Target, a DUF465 domain-containing protein from unclassified Acidobacteriota: MMMKEEEIKEHLISSNPEFRRLVEEHKQHEGRLEELHSRHHMTEHDHLEEIQLKKKKLQLKDQMNAMISKFRNELTHQPS

Starting design, a 94-residue minibinder: MSLVEAAREMARLLRRAGERRLARRFRRLARRVERRLGPDDSNFEALSEPLRFDIDDAIRDARRFLRAAGSNSELYRRAREVYEELRRLSGDDF

Structure prediction before any mutation:
Amino acid sequence: MMMKEEEIKEHLISSNPEFRRLVEEHKQHEGRLEELHSRHHMTEHDHLEEIQLKKKKLQLKDQMNAMISKFRNELTHQPS
Amino acid sequence: MSLVEAAREMARLLRRAGERRLARRFRRLARRVERRLGPDDSNFEALSEPLRFDIDDAIRDARRFLRAAGSNSELYRRAREVYEELRRLSGDDF
Repeated sequence: MMMKEEEIKEHLISSNPEFRRLVEEHKQHEGRLEELHSRHHMTEHDHLEEIQLKKKKLQLKDQMNAMISKFRNELTHQPS
Repeated sequence: MSLVEAAREMARLLRRAGERRLARRFRRLARRVERRLGPDDSNFEALSEPLRFDIDDAIRDARRFLRAAGSNSELYRRAREVYEELRRLSGDDF
């Protein structure tokens, strides 16, 4: 039986503390970005923080997706 | 939907909704993705970091526009569907 990506995400959240931490950090950075975007005027400092947050979120997403791909790959090669 | 198809459809819907600047951004992103992956590939992770960054940024701006609009018209319902597809294709649906 092939696991869907959503099922893999739920499994990793419940079973892998590092994956859970990455999800929480990604969510925290998204919240900060939404706060910055709610302002009428952003300072130069705000724009720099925005860029840094966007880069951090992308790095976290890449890490999480790599963990998902690794888990899916292990299921394909081992259970057969 | 492929990533190119989703970006093109978002551009079309945003233009109809009156958001011409954001629509142009999605059109340009669709061309950049097509040049790198072709019209049918959805492998977001194979794209360069600058392109992945720009796609994520445009999707975030689309979310803000669609939330601010608050409309339940068929145009906006379709736009929200395409927005969710873009989130899934870019691996951002955590």

The site was mostly helical and highly charged. It included target Glu30, Glu34 and His37, and a second stretch where Leu58 lay among Lys54, Lys57, Lys61 and Asp62. The binder met it mainly through helix 3 and its C-terminal tail. All structures and binding outcomes here were computed, not measured.

The first mutant carried Ile59Val, at a helix 3 position with no stable target contact. Bearing this substitution, the binder was predicted to bind with about unchanged strength. Valine made no lasting contact either, which probably explains the indifference. The starting sequence remained the working design.

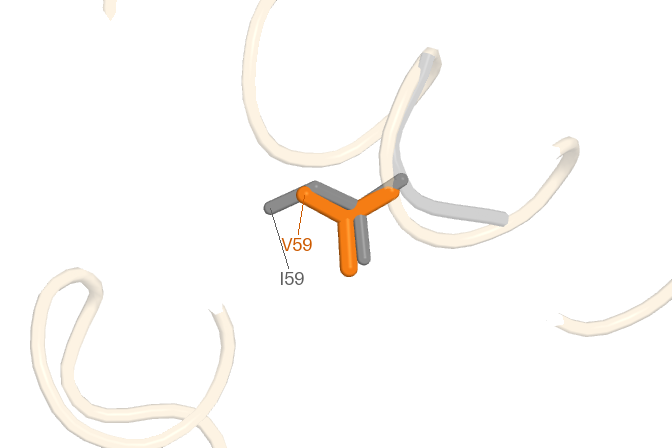
Ile59Val, with the old side chain gray and the new one orange; target residues, blue in other close-ups, were too distant to draw. The close-ups each come from a single predicted structure, whose polar contacts are dashed; the text counts only contacts that most of the models share.

Asp56Val/Ser90Ala/Gly91Arg changed three residues around target Lys61: Asp56 in helix 3 formed a salt bridge with it, Ser90 in helix 4 made a backbone hydrogen bond, and loop residue Gly91 grazed it. This variant was predicted to bind far less tightly than the working design. It could not be placed reliably, but removing an acid and adding a base beside a lysine plausibly hurt.

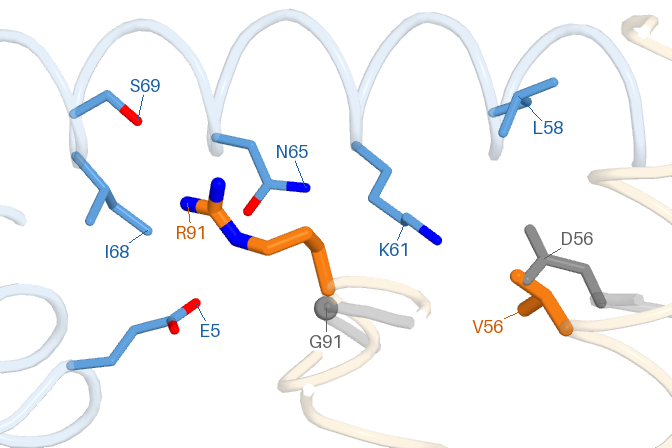
Gly91Arg and Asp56Val with target Leu58, Lys61 and Asn65.

In Phe44Leu/Asp56Glu/Arg60Glu, loop residue Phe44 had brushed target Lys61 and Asp56 had paired with it. Arg60, in helix 3, had bridged to target Glu30 and leaned on Leu33 and His37. Predicted affinity turned out much lower. No dependable binding mode emerged, leaving the longer acid and the charge reversal as suspects.

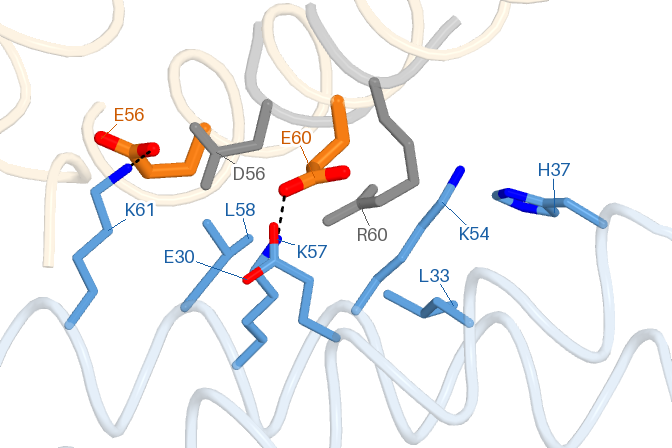
Arg60Glu and Asp56Glu with target Glu30, Lys54 and Lys61.

Glu5Ser/Phe44Trp/Ala69Val combined two non-contacting positions, in helices 1 and 3, with Phe44 at the edge of target Lys61. The prediction flagged it as probably looser than the working design. Its placement was uncertain, so contacts offered no explanation.

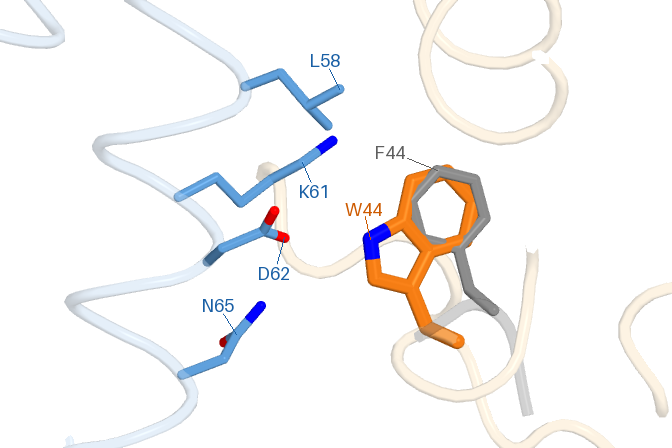
Phe44Trp with target Leu58, Lys61, Asp62 and Asn65.

Arg64Ser/Asp92Glu/Asp93Asn altered helix 3 and the tail. Arg64 had hydrogen-bonded to target His37, Asp92 to target His26, and Asp93 had paired with target Lys9. With these substitutions, the binder was expected to bind less strongly. Glu92 gained a salt bridge to target Lys61, but apparently not enough to offset losing those earlier bonds.

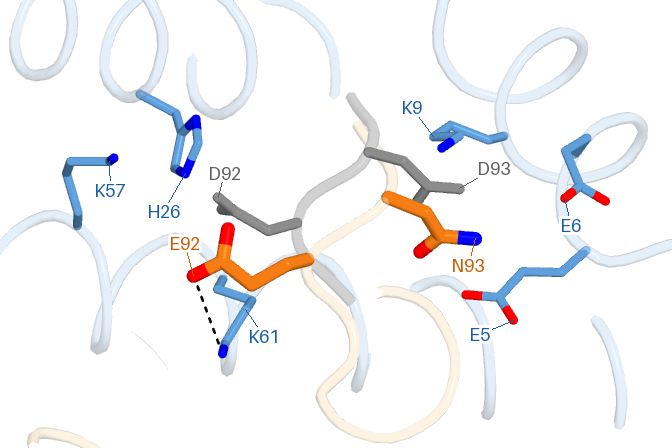
Asp92Glu and Asp93Asn with target Lys9, His26 and Lys61.

Before Phe53Tyr/Arg64Lys/Phe94Lys, Phe53 in helix 3 lay against target Lys54 and Lys55, Arg64 held target His37, and terminal Phe94 nestled among target Lys9, Lys61 and Met64. The variant was modelled as binding far less tightly. Its pose was unresolved, though a lysine placed between two target lysines would likely be repelled.

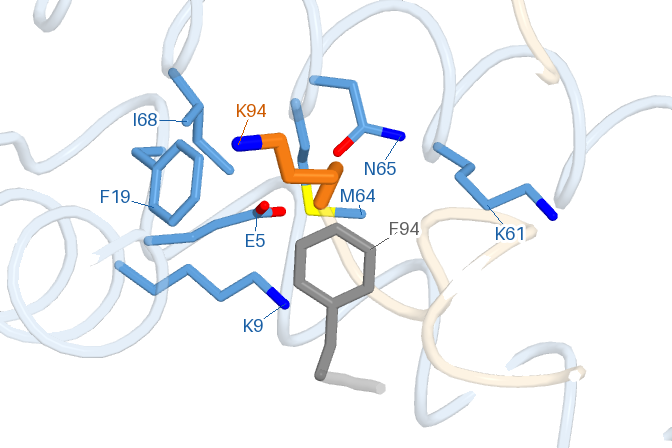
Phe94Lys laid onto the earlier pose, with target Lys9, Lys61 and Met64.

Ser90Leu/Asp92Thr/Phe94Leu replaced three residues touching target Lys61; Asp92 also bonded to target His26, and Phe94 reached target Lys9 and Met64. Computed affinity came out much lower. No trustworthy pose was found; losing an acid near the target's lysines was one possible cause.

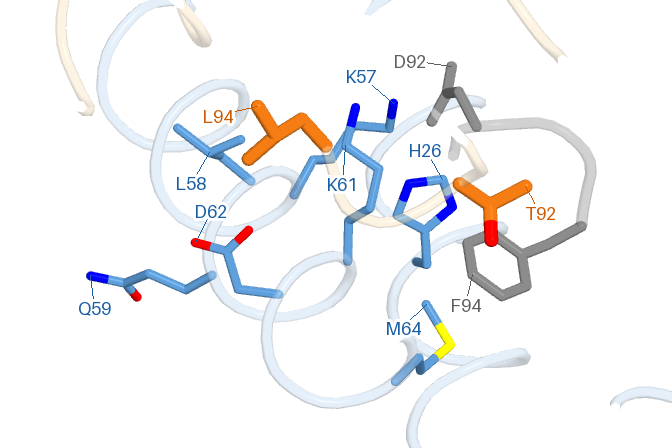
Phe94Leu and Asp92Thr laid onto the earlier pose, with target His26, Lys61 and Met64.

Leu14Ala/Leu29Val/Arg60Leu shortened two non-contacting leucines in helices 1 and 2 and replaced Arg60, which paired with target Glu30 but also sat near target Lys54 and Lys57. It was flagged as probably tighter in the prediction and became the working design. Leu60 rested against target Lys54, while binder Arg87 took up a salt bridge with target Glu30. Relief of charge repulsion may have helped, although the mutations were not separated and the earlier mutant containing Glu60 had also removed this positive charge.

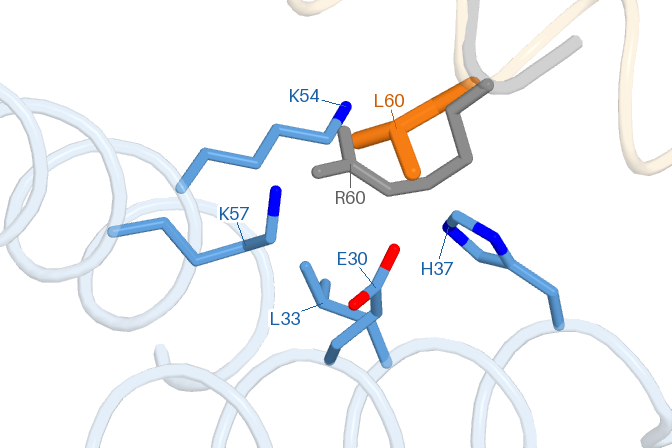
Arg60Leu with target Glu30, Leu33, Lys54 and Lys57.

Phe53Gln removed a ring that now contacted target Lys54, Lys55 and Leu58. Bearing it, the binder was predicted to bind more strongly, and the mutation was kept. Glutamine still touched target Leu58 and added a hydrogen bond to the backbone of target Lys54. That bond, which a phenyl ring cannot make, was the likely benefit.

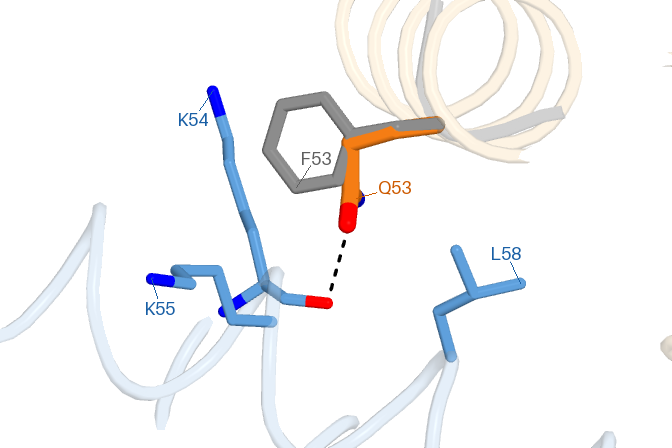
Phe53Gln with target Lys54, Lys55 and Leu58.

In Glu45Leu/Asp57Lys/Arg67Lys, loop residue Glu45 had hydrogen-bonded to target Asn65; on helix 3, Asp57 had touched target Lys54 and Arg67 had paired with target Glu34. This variant was computed to bind far less tightly than the working design. The pose was unreliable, but the new lysine at 57 may have repelled target Lys54.

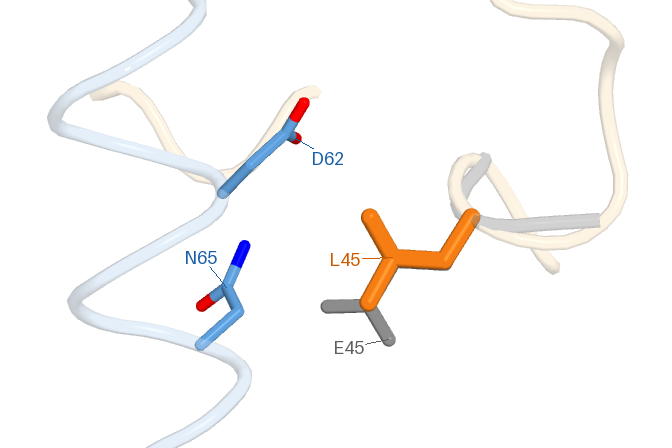
Glu45Leu laid onto the earlier pose, with target Asp62 and Asn65.

Arg63Phe/Arg64Gln/Asp93Val replaced helix 3 arginines lying against target Glu34 and His37, respectively, and an aspartate with a backbone hydrogen bond to target Lys9. Predicted affinity proved much lower. Each new residue kept its partner, yet binder Gln53 and Leu60 both let go of target Lys54, suggesting a cost elsewhere along the helix.

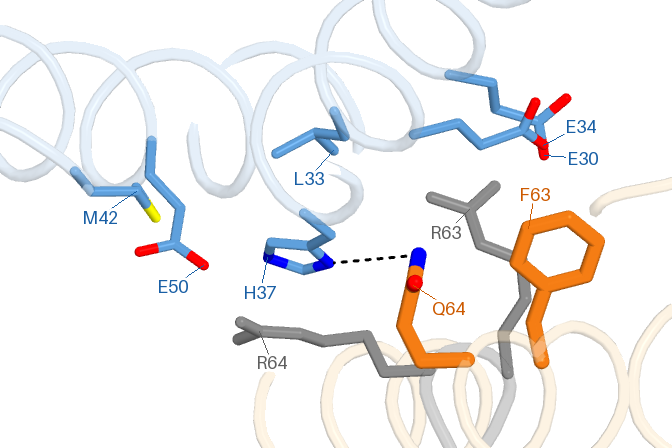
Arg64Gln and Arg63Phe with target Glu30, Glu34 and His37.

Glu45Tyr/Arg67Leu/Gly91Tyr changed the hydrogen-bond partner of target Asn65, the salt-bridge partner of target Glu34, and a glycine skimming target Lys61. Modelling flagged it as probably far looser. With no settled pose, lost polar pairing and crowding at position 91 remained guesses.

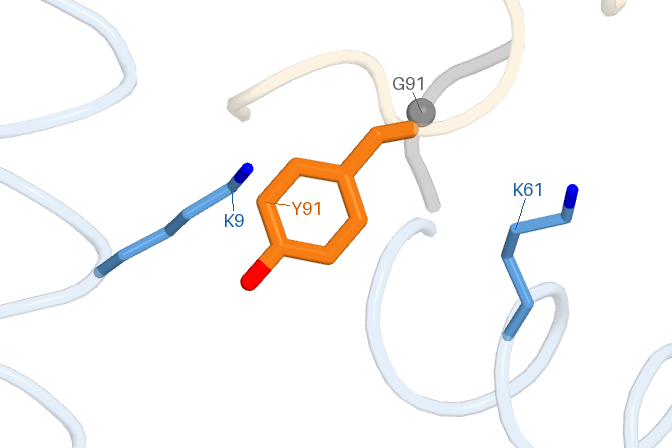
Gly91Tyr laid onto the earlier pose, with target Lys9 and Lys61.

Glu45Gln/Ile55Val/Phe94Leu involved Glu45, bonded to target Asn65; Ile55, a helix 3 residue without lasting target contact; and Phe94, now against target Lys9, Val23, His26 and Met64. With these substitutions, the binder was predicted to bind more strongly, and all three were carried forward. Gln45 touched target Asn65 without the hydrogen bond, and Leu94 kept the ring's partners except Val23. These contacts did not explain the gain. Phe94Leu had also appeared in a much poorer mutant, so its companions or the background evidently mattered.

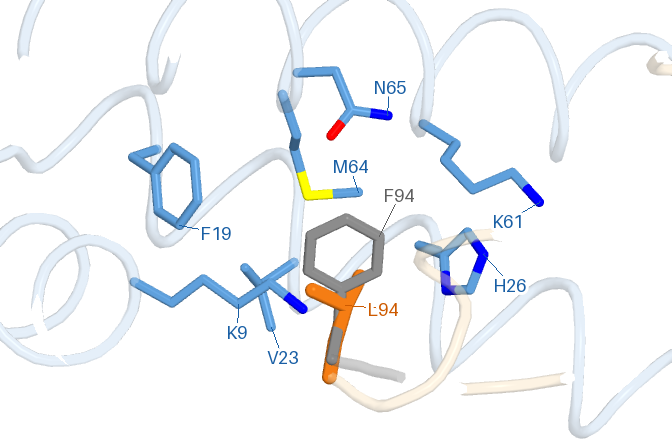
Phe94Leu with target Lys9, Val23, His26 and Met64.

Arg52Val replaced a helix 3 arginine that lay across target Leu58 and formed a salt bridge with Asp62. The variant was expected to bind far less tightly than the working design. Valine scarcely reached target Leu58, the bridge vanished, and binder Phe44 and Gln53 lost contacts too. Arginine probably supplied both the length to cover the leucine and the charge to meet the acid.

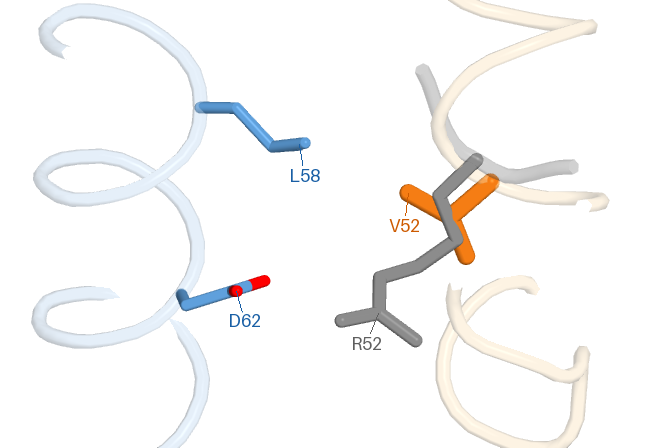
Arg52Val with target Leu58 and Asp62.

Arg63Ile changed a residue that now hydrogen-bonded to the backbone of target Glu30 and rested on Glu34. Modelled affinity turned out lower. Isoleucine made no stable contact, presumably being too short and nonpolar for this acidic patch.

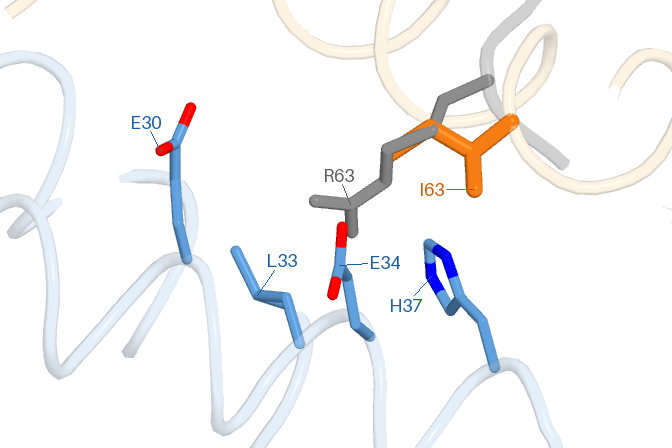
Arg63Ile with target Glu30, Leu33, Glu34 and His37.

In Gln45Glu/Arg64Leu/Arg87Tyr, Gln45 had touched target Asn65, Arg64 had touched target His37, and Arg87 in helix 4 had paired with target Glu30. The prediction flagged it as probably much looser. Glu45 and Tyr87 hydrogen-bonded to those same partners, and Leu64 met target Glu34 and His37. However, the salt bridge at 87 was gone, and binder Gln53 and Leu60 again released target Lys54, losses that may have outweighed the new contacts.

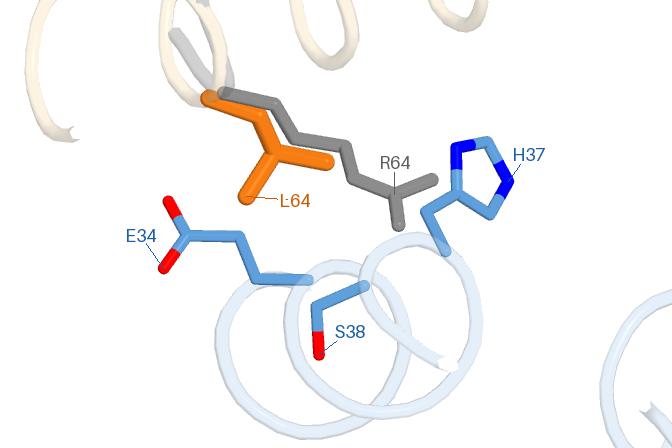
Arg64Leu, with the old binder laid onto the new pose, beside target Glu34, His37 and Ser38.

The best design carried Leu14Ala/Leu29Val/Glu45Gln/Phe53Gln/Ile55Val/Arg60Leu/Phe94Leu. It was predicted to bind far more tightly than the start, with a confidently modelled interface.

Final sequence: MSLVEAAREMARLARRAGERRLARRFRRVARRVERRLGPDDSNFQALSEPLRQDVDDAILDARRFLRAAGSNSELYRRAREVYEELRRLSGDDL

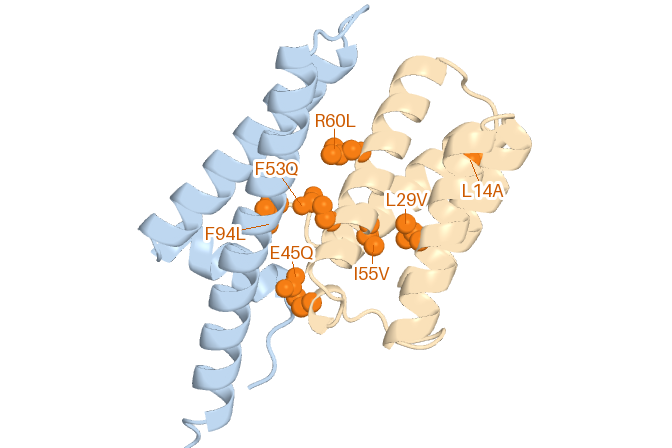
The final complex, with the target pale blue, the binder pale orange and side chains differing from the start as orange spheres.

Overall, the predictions favored a helix 3 matched to the target's charges. Single mutations gave the clearest evidence: arginine at 52 for target Leu58 and Asp62, glutamine at 53 for the backbone of target Lys54, and arginine at 63 for target Glu30 and Glu34.

Combined mutations suggested, less firmly, leucine at 60 against target Leu33 and Lys54, arginines at 64, 67 and 87 toward target His37, Glu34 and Glu30, and aspartates at 56, 57, 92 and 93 toward the target's lysines. Binder Phe44, Gln45, Ser90 and a hydrophobic residue at 94 completed the interface. The predictions disfavored short, branched hydrophobic residues at 52 and 63, and mutants that added positive charge near the target's lysines or pulled binder residues 53 and 60 away from target Lys54.